Scientist: The target is a DUF2059 domain-containing protein from a Cyclobacteriaceae bacterium, possibly just one domain of it, and the design is a 94-residue minibinder.

Target sequence: MKLKYILSGVILLTTISFCQAQDSYTTALKKYFEASGSAEAFKTAVTSMMTNFKNMNAQVPEEFWKEMENEMLKTSIDDLVTLMVPVYKAHLSEADLKEIIKFYESSVGKKLAQKAPVITQESMQAGQQWGQVVAGKVMKKMQEKGY

Starting binder sequence: SLDELYRQMLKGLPPVLRPNFIAAVARMSGVDNVEAEYLEDPDDGYINSAVVAVKDDDGRVLGSRTLRLDASNEEVFAVKDFVREVGEEYRRRQ

A model of the two together, with the target as the first chain:
């Protein structure tokens, strides 16, 4: 076999092996996203973004926003997972993901996955209210010092 | 205009959704053979770019552009126009 064919064969085999190793982590991350409800959270985020654009553009017909939302949501869960692999891989191993998946497969884990979007939203609202309280206390303290 | 609306939307769009936005805009204009594929940076493993491609009915690439996710809004808009023009040219020749 000519040297160029040997090198091409080595590159192809190396590429396949590398893709399969990333596919193992990607497969685990996909299962985590499904078990945790993250796929539904993505759809909700796109819907919320379209609502925000619509609210800033009252003159644009509703049909436009529905069509744009539909076309934006044609991104598959696999594409979303691919986007998140480097973010998760920097902090969590594949073994860590498998342990988290086992948690989400438990009865309380399934309940948490179902409730996570609402808990997150209400937590953000509470954090905004707390931030306003903290800012007010700082302003009061500054006024007491004569600033 | 529709381009003014798209420019406004782009200002509020998370960069990670830019390839989806380009494909969505193309499909809404009747160019339905458009695909986006995210690219892993071989140096750090992060997703820093995407290829947006227009394909013919046999799946052959008619034209494509690579877009960095942190590209300028004008570069994103230029890729949107390129994709539309390639797709419209293909349909005109069919």
């Amino acid at each position: 076999m000519k040297l160029k064919y040997i090198l091409s064969g080595v590159i192809l085999l190396t590429t396949i092996s590398f893709c399969q190793a990333q596919d193992s982590y990607t497969t685990a991350l996909k299962k985590y996203f499904e078990a945790s409800g993250s796929a539904e959270a993505f759809k909700t985020a796109v819907t919320s973004m379209m609502t925000n654009f619509k609210n800033m553009n009252a003159q644009v017909p509703e049909e436009f926003w529905k069509e744009m939302e539909n076309e934006m949501l044609k991104t598959s869960i696999d594409d979303l997972v691919t986007l998140m692999v480097p973010v998760y891989k920097a902090h969590l191993s594949e073994a860590d993901l498998k342990e988290i998946i086992k948690f989400y497969e438990s009865s309380v884990g399934k309940k948490l996955a179902q409730k996570a979007p609402v808990i997150t939203q209400e937590s953000m609202q509470a954090g905004q209210q707390w931030g306003q309280v903290v800012a007010g206390k700082v302003m009061k303290k500054m006024q007491e010092k004569g600033y | 205009s529709l381009d003014e609306l798209y420019r406004q939307m782009l200002k509020g769009l998370p960069p990670v959704l830019r390839p989806n936005f380009i494909a969505a805009v193309a499909r809404m204009s009747g160019v339905d053979n458009v695909e986006a594929e995210y690219l892993e940076d071989p140096d750090d493993g992060y997703i820093n770019s995407a290829v947006v491609a227009v394909k013919d009915d046999d799946g052959r690439v008619l034209g494509s552009r690579t877009l960095r996710l942190d590209a300028s809004n004008e570069e994103v808009f230029a890729v949107k126009d390129f994709v539309r023009e390639v797709g419209e040219e293909y349909r005109r020749r069919q």

Where do they meet?

Colleague: On a mostly helical surface of the target. It combines hydrophobic residues, including M49, F53, F64, W65, M68, M72 and L83, with polar ones such as N57, E71 and D79. Every structure and outcome here comes from computation, not measurement.

Scientist: Take the starting binder as the reference, until a candidate beats it. Does G to I at position 12 compromise predicted binding?

Colleague: Yes, severely. G12, in the binder's first helix, only grazes target F53, and with isoleucine there is no reliable pose. Glycine has no side chain, so a bulky, branched replacement may simply not fit.

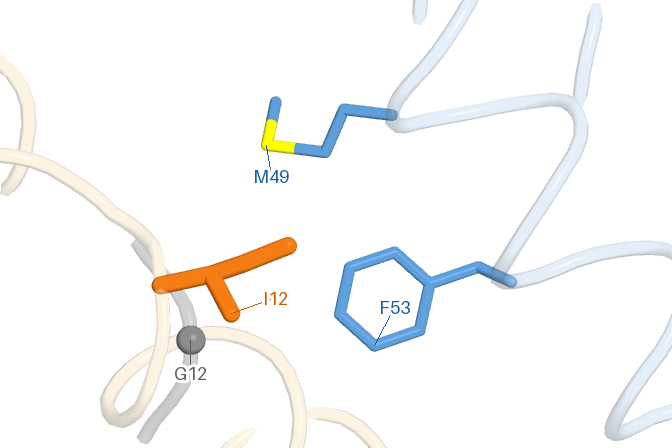
G to I at position 12 near target M49 and F53, with the old residue gray, the new one orange and target residues blue. Here and below, any dashes link polar atoms that lie close in one sampled model; the text counts only contacts that most of the models share.

Scientist: I'm curious whether Q to M at position 8, with A to D at position 24, leaves the target bound more firmly.

Colleague: No, far less firmly in the prediction, with no dependable pose. Q8 in the first helix brushes target M56 and N57, while A24 in the second rests against target E71 and M72. Aspartate would put a negative charge beside a glutamate, a plausible problem, though either change could be responsible.

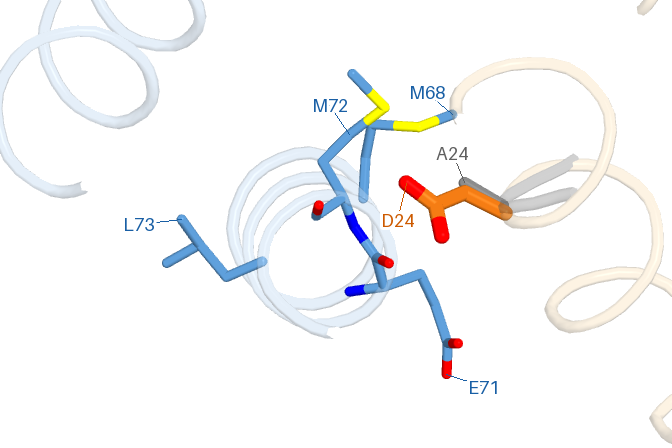
A to D at position 24, overlaid on the earlier pose, with target M68, E71, M72 and L73.

Scientist: Does N to T at position 20 strengthen the binder's hold?

Colleague: No, predicted binding stays roughly where it is. N20, in the second helix, touches target M72 and T75 and hydrogen-bonds to T75. Threonine keeps only M72. Binder F21 gains contact with M72, while binder L2 and Y6 lose target F64 and M68, respectively. The gains and losses may offset each other.

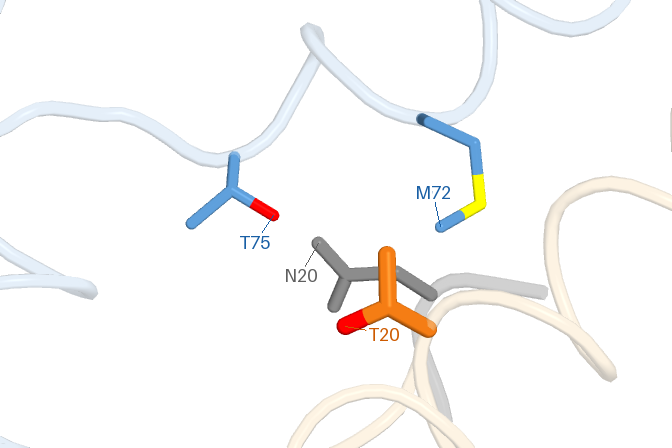
N to T at position 20, with target M72 and T75.

Scientist: Do L to I at position 5, M to L at position 9 and E to V at position 40 together compromise binding?

Colleague: Yes, they are predicted to weaken it. In the first helix, L5 lies against target N57, V60, F64 and W65, and isoleucine loses N57. Leucine at 9 keeps methionine's contacts with target F53, W65 and M68 and adds M50. Position 40, on a strand, has no lasting contact either way. Both helix residues remain hydrophobic, so shape may matter, but no single change can be blamed.

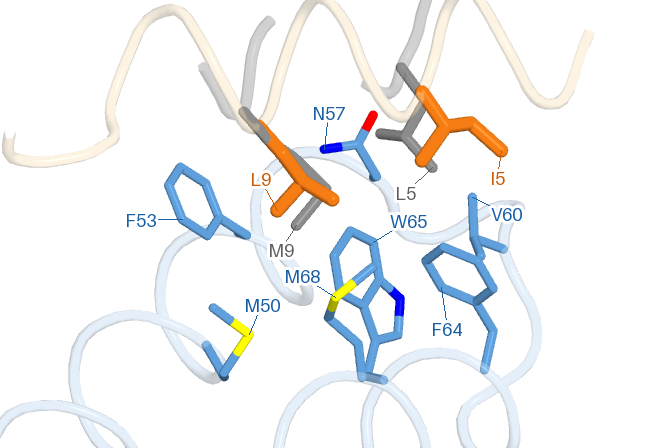
M to L at position 9 and L to I at position 5, with target M50, F53, N57, V60, F64, W65 and M68.

Scientist: With A to M at position 24, is the target held more firmly?

Colleague: No, the modelled hold is much weaker, and no convincing pose emerges. Alanine fits against target E71 and M72 with just a methyl group. Since uncharged methionine fares badly on its own, I infer that space is tight, which could also apply to the earlier aspartate.

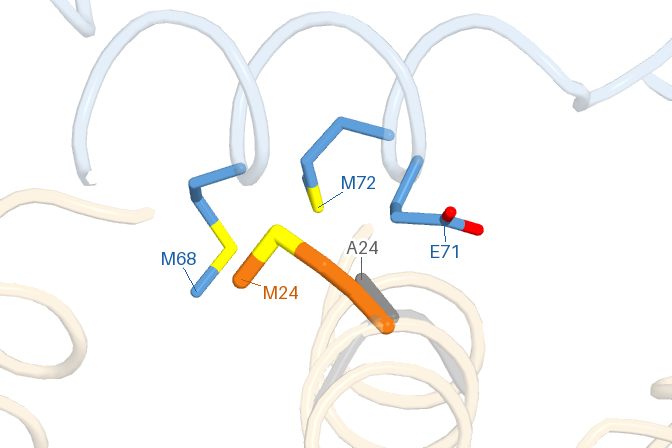
A to M at position 24, overlaid on the earlier pose, with target M68, E71 and M72.

Scientist: Does V to A at position 16 strengthen binding?

Colleague: Yes, it is predicted to, and this candidate becomes the reference. V16, in the second helix, sits against target L83. Alanine hardly reaches it, but binder F21 gains contact with target M72. Alanine suits a helix better than valine, which branches close to the backbone, so the helix may settle more favorably.

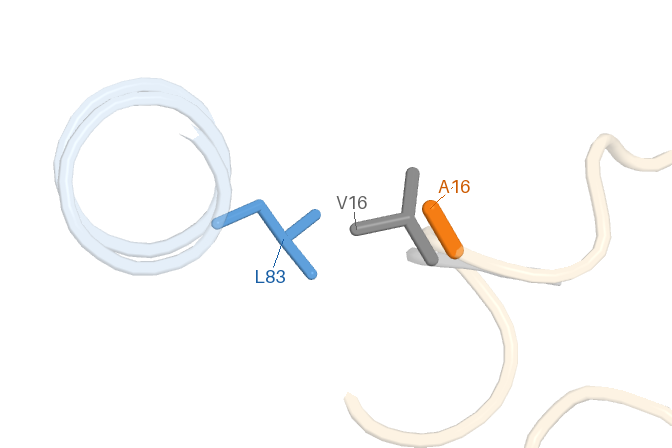
V to A at position 16, with target L83.

Scientist: Does A to K at position 16 then compromise binding?

Colleague: No, it matches the reference in the prediction, so alanine stays. Lysine's long chain restores contact with target L83 without evident benefit. Lysine is also comfortable in a helix, which fits the idea that helix preference matters more here than touching L83.

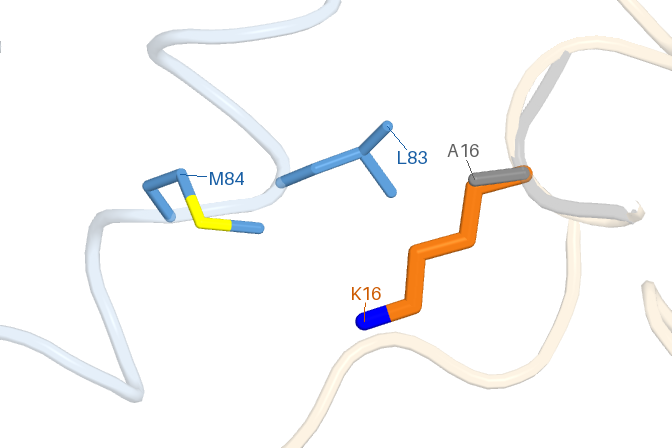
A to K at position 16, with target L83 and M84.

Scientist: I wonder whether L to I at position 5, with M to V at position 28, gives a firmer hold.

Colleague: No, a looser one is predicted. Isoleucine keeps target N57 and W65 but loses V60 and F64. Valine, in the second helix, retains methionine's partners, target F64, E67 and M68, and binder M9 loses M68. Both replacements branch near the backbone and may fit these helices poorly, though their effects can't be separated.

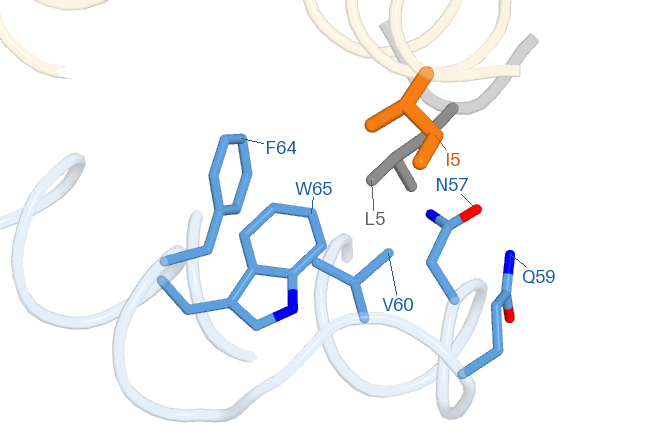
L to I at position 5, with target N57, Q59, V60, F64 and W65.

Scientist: Is binding strengthened by G to P at position 12, P to F at position 14 and M to A at position 28?

Colleague: No, predicted binding gets far weaker, without a trustworthy pose. In the reference, G12 skims target M49 and F53, the loop residue P14 skims M49, and M28 covers target F64, E67 and M68. Proline could distort the first helix, phenylalanine could reshape the loop, and alanine removes hydrophobic bulk. Any of these might contribute.

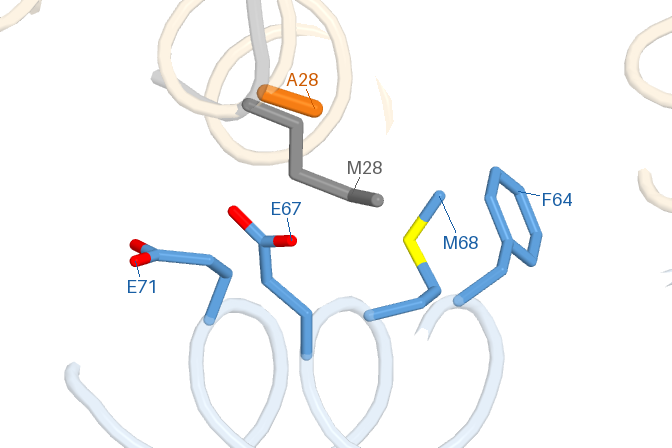
M to A at position 28, overlaid on the earlier pose, with target F64, E67, M68 and E71.

Scientist: Do L to M at position 2, L to F at position 5 and Y to L at position 38 compromise binding?

Colleague: Yes, heavily, according to the prediction. Methionine at 2, early in the first helix, loses target F64. Phenylalanine at 5 keeps leucine's partners, while leucine at 38, on a strand, keeps target D79 but loses L83. Binder Q8 also loses the hydrogen bond it makes to target N57 in the reference. New contacts elsewhere apparently don't compensate, and the blame can't be divided.

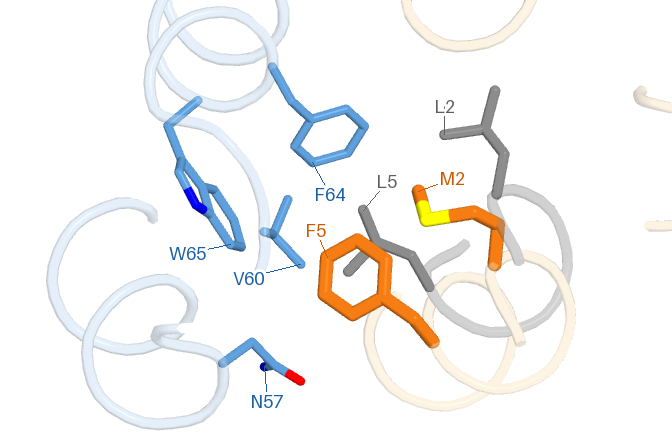
L to F at position 5 and L to M at position 2, with target N57, V60, F64 and W65.

Scientist: Does L to M at position 13 leave the target more firmly bound?

Colleague: No, just as firmly in the model, so the reference stands. L13, in the loop between the first two helices, contacts target M49. Flexible methionine also reaches target M72, but an added contact need not bring an advantage.

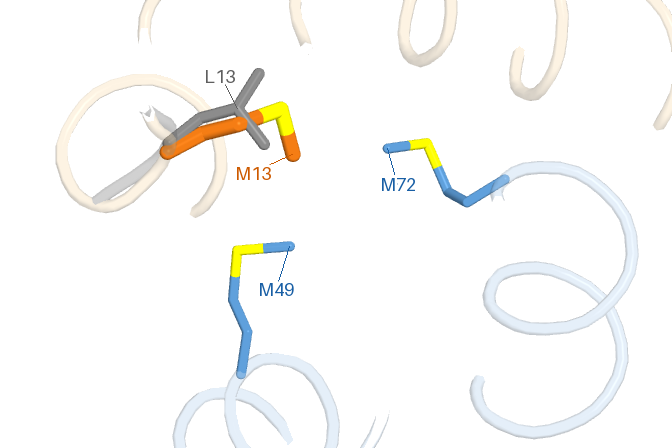
L to M at position 13, with target M49 and M72.

Scientist: Do Q to L at position 8, L to H at position 17 and R to N at position 27 strengthen the hold?

Colleague: No, it is predicted to be much weaker, and the pose becomes uncertain. In the reference, Q8 hydrogen-bonds to target N57. Along the second helix, L17 nestles among target F42, M49 and M72, and R27 lies against target E71. Leucine cannot make that hydrogen bond, histidine brings polarity into a greasy patch, and asparagine removes a positive charge beside a glutamate. Each is a possible cause.

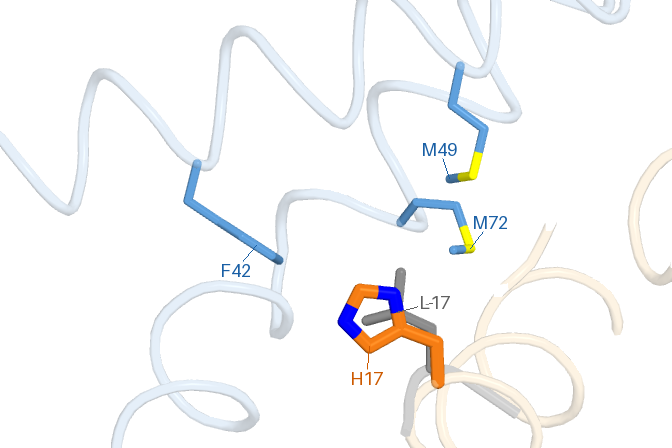
L to H at position 17, overlaid on the earlier pose, with target F42, M49 and M72.

Scientist: Does P to F at position 19, with N to T at position 20, compromise binding?

Colleague: No, it's a predicted improvement, and both changes enter the reference. Position 19, in the second helix, has no stable target contact before or after. N20 in the outgoing reference hydrogen-bonds to target T75 and D79. Threonine keeps the D79 bond and the contact with target M72, and adds target S76. Binder Y38 also gains a hydrogen bond to D79. Threonine alone made little difference in the starting design, so replacing proline may help the helix seat, but neither change earns sole credit.

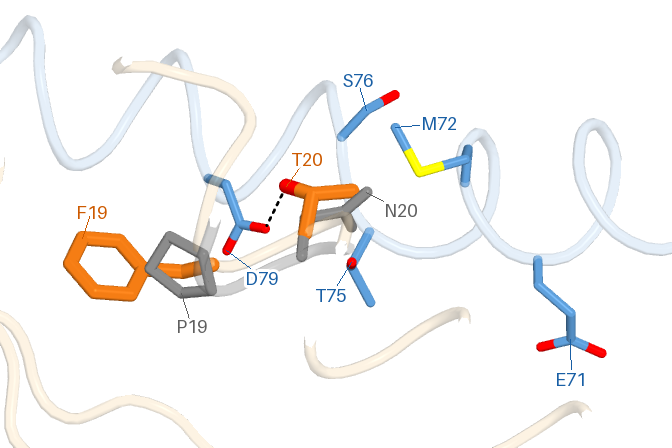
N to T at position 20 and P to F at position 19, with target E71, M72, T75, S76 and D79.

Scientist: I'm curious whether L to M at position 13, A to I at position 36 and K to M at position 80 make binding firmer.

Colleague: Yes, firmer in the prediction, and all three carry forward into the reference. L13 by now only brushes target M49, F53 and M72, whereas methionine settles against M49 and M72. Binder F21 gains target M68. Positions 36, on a strand, and 80, in the third helix, make no persistent target contact, so any effect is probably indirect. Methionine at 13 was neutral on its own earlier, so the gain belongs to the set.

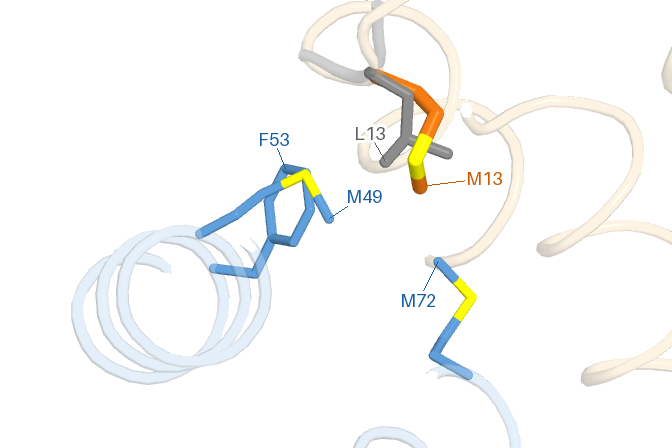
L to M at position 13, with target M49, F53 and M72.

Scientist: Does M to A at position 28, by itself, strengthen binding?

Colleague: No, predicted binding gets weaker. Methionine lies across target F64, E67 and M68, while alanine loses F64 and only grazes E67, M68 and E71. Binder M13 and P14 also lose contacts. The position seems to need a long side chain, consistent with the earlier candidates carrying valine or alanine.

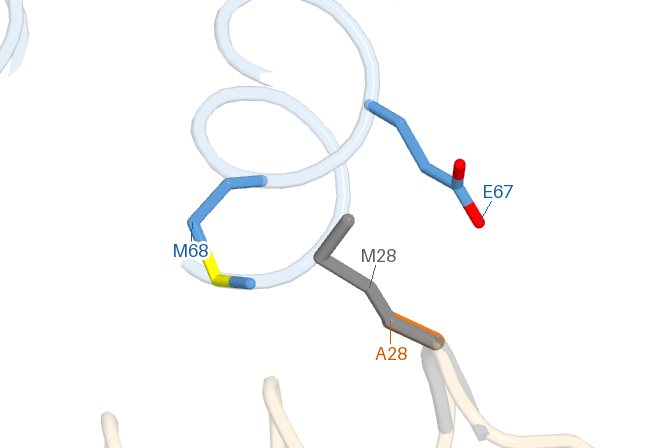
M to A at position 28, with the old binder overlaid on the new pose, beside target E67 and M68.

Scientist: Does L to G at position 5 compromise binding?

Colleague: Yes, the predicted loss is large. Glycine gives up leucine's contacts with target N57, V60, F64 and W65, and binder Q8 loses its hydrogen bond to N57. It probably both empties a hydrophobic niche and loosens the helix. This isolated change suggests that L5 is an anchor.

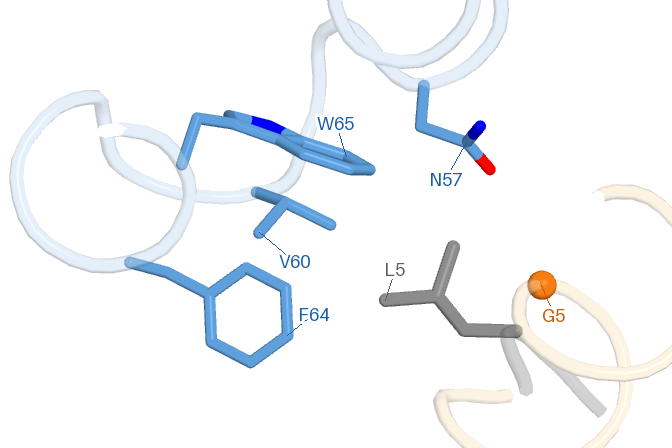
L to G at position 5, with target N57, V60, F64 and W65.

Scientist: Would I to K at position 47 hold the target more firmly?

Colleague: No, about as firmly in the model, so isoleucine stays. This loop residue touches target T82, L83 and P86. Lysine keeps L83 and P86, although binder Y38 loses its hydrogen bond to target D79. Lysine's hydrocarbon stem may stand in for isoleucine while its charge faces water.

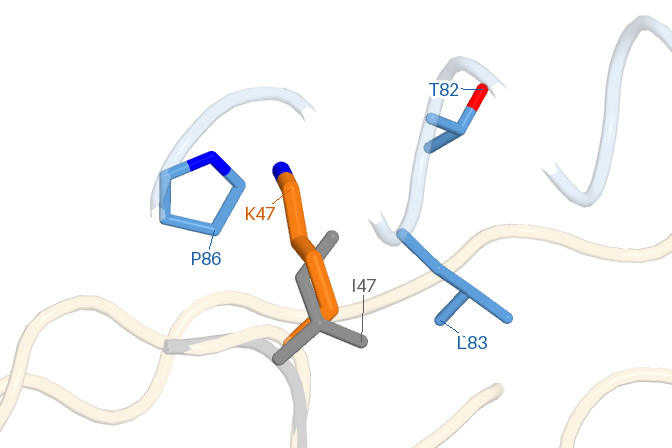
I to K at position 47, with target T82, L83 and P86.

Scientist: Do R to L at position 27, E to D at position 40 and G to A at position 45 strengthen binding?

Colleague: No, it is predicted to weaken sharply. Leucine still touches target E71 but cannot form the salt bridge that arginine makes in the reference. Aspartate at 40 loses a faint contact with target Q22, and loop position 45 skims target P86 either way. Binder L2, Y6 and A24 also lose contacts. The missing charge pair is a reasonable suspect, though it isn't isolated.

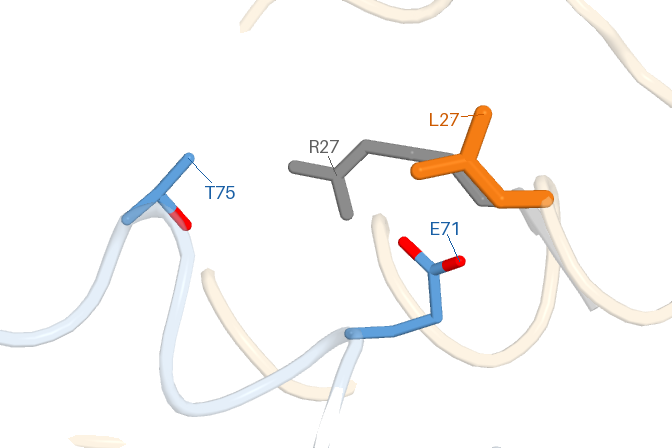
R to L at position 27, with target E71 and T75.

Scientist: Which design comes out best overall?

Colleague: The current reference, which has a confidently modelled interface and is predicted to bind far better than the start. It carries L to M at position 13, V to A at 16, P to F at 19, N to T at 20, A to I at 36 and K to M at 80.

Final binder sequence: SLDELYRQMLKGMPPALRFTFIAAVARMSGVDNVEIEYLEDPDDGYINSAVVAVKDDDGRVLGSRTLRLDASNEEVFAVMDFVREVGEEYRRRQ

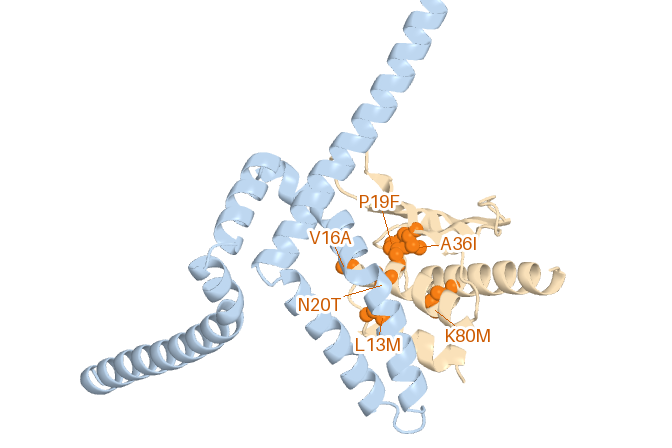
The final complex, with the target pale blue, the binder pale orange and side chains that differ from the start as orange spheres.

Scientist: So what does this target want from a binder?

Colleague: The predictions favor a broad hydrophobic face. Binder L2, L5, Y6, M9 and M28 cover the target's patch around F53, F64, W65 and M68, with the clearest evidence for leucine at 5 and a long side chain at 28. Binder M13, L17 and F21 gather around target M49 and M72, while Y38, Y46 and I47 cover the region from target L83 to V87.

Polar partners complete the modelled interface: binder Q8 with target N57, binder T20 and Y38 with target D79, and binder R27 with target E71, although their individual worth is unresolved.

The predictions also favor glycine at 12, alanine at 24 and a helix-friendly residue at 16, and they tolerate lysine at 16 or 47. They argue against adding bulk at 12 or 24 and trimming 5 or 28. More tentatively, they disfavor polarity at 17 and losing the positive charge at 27.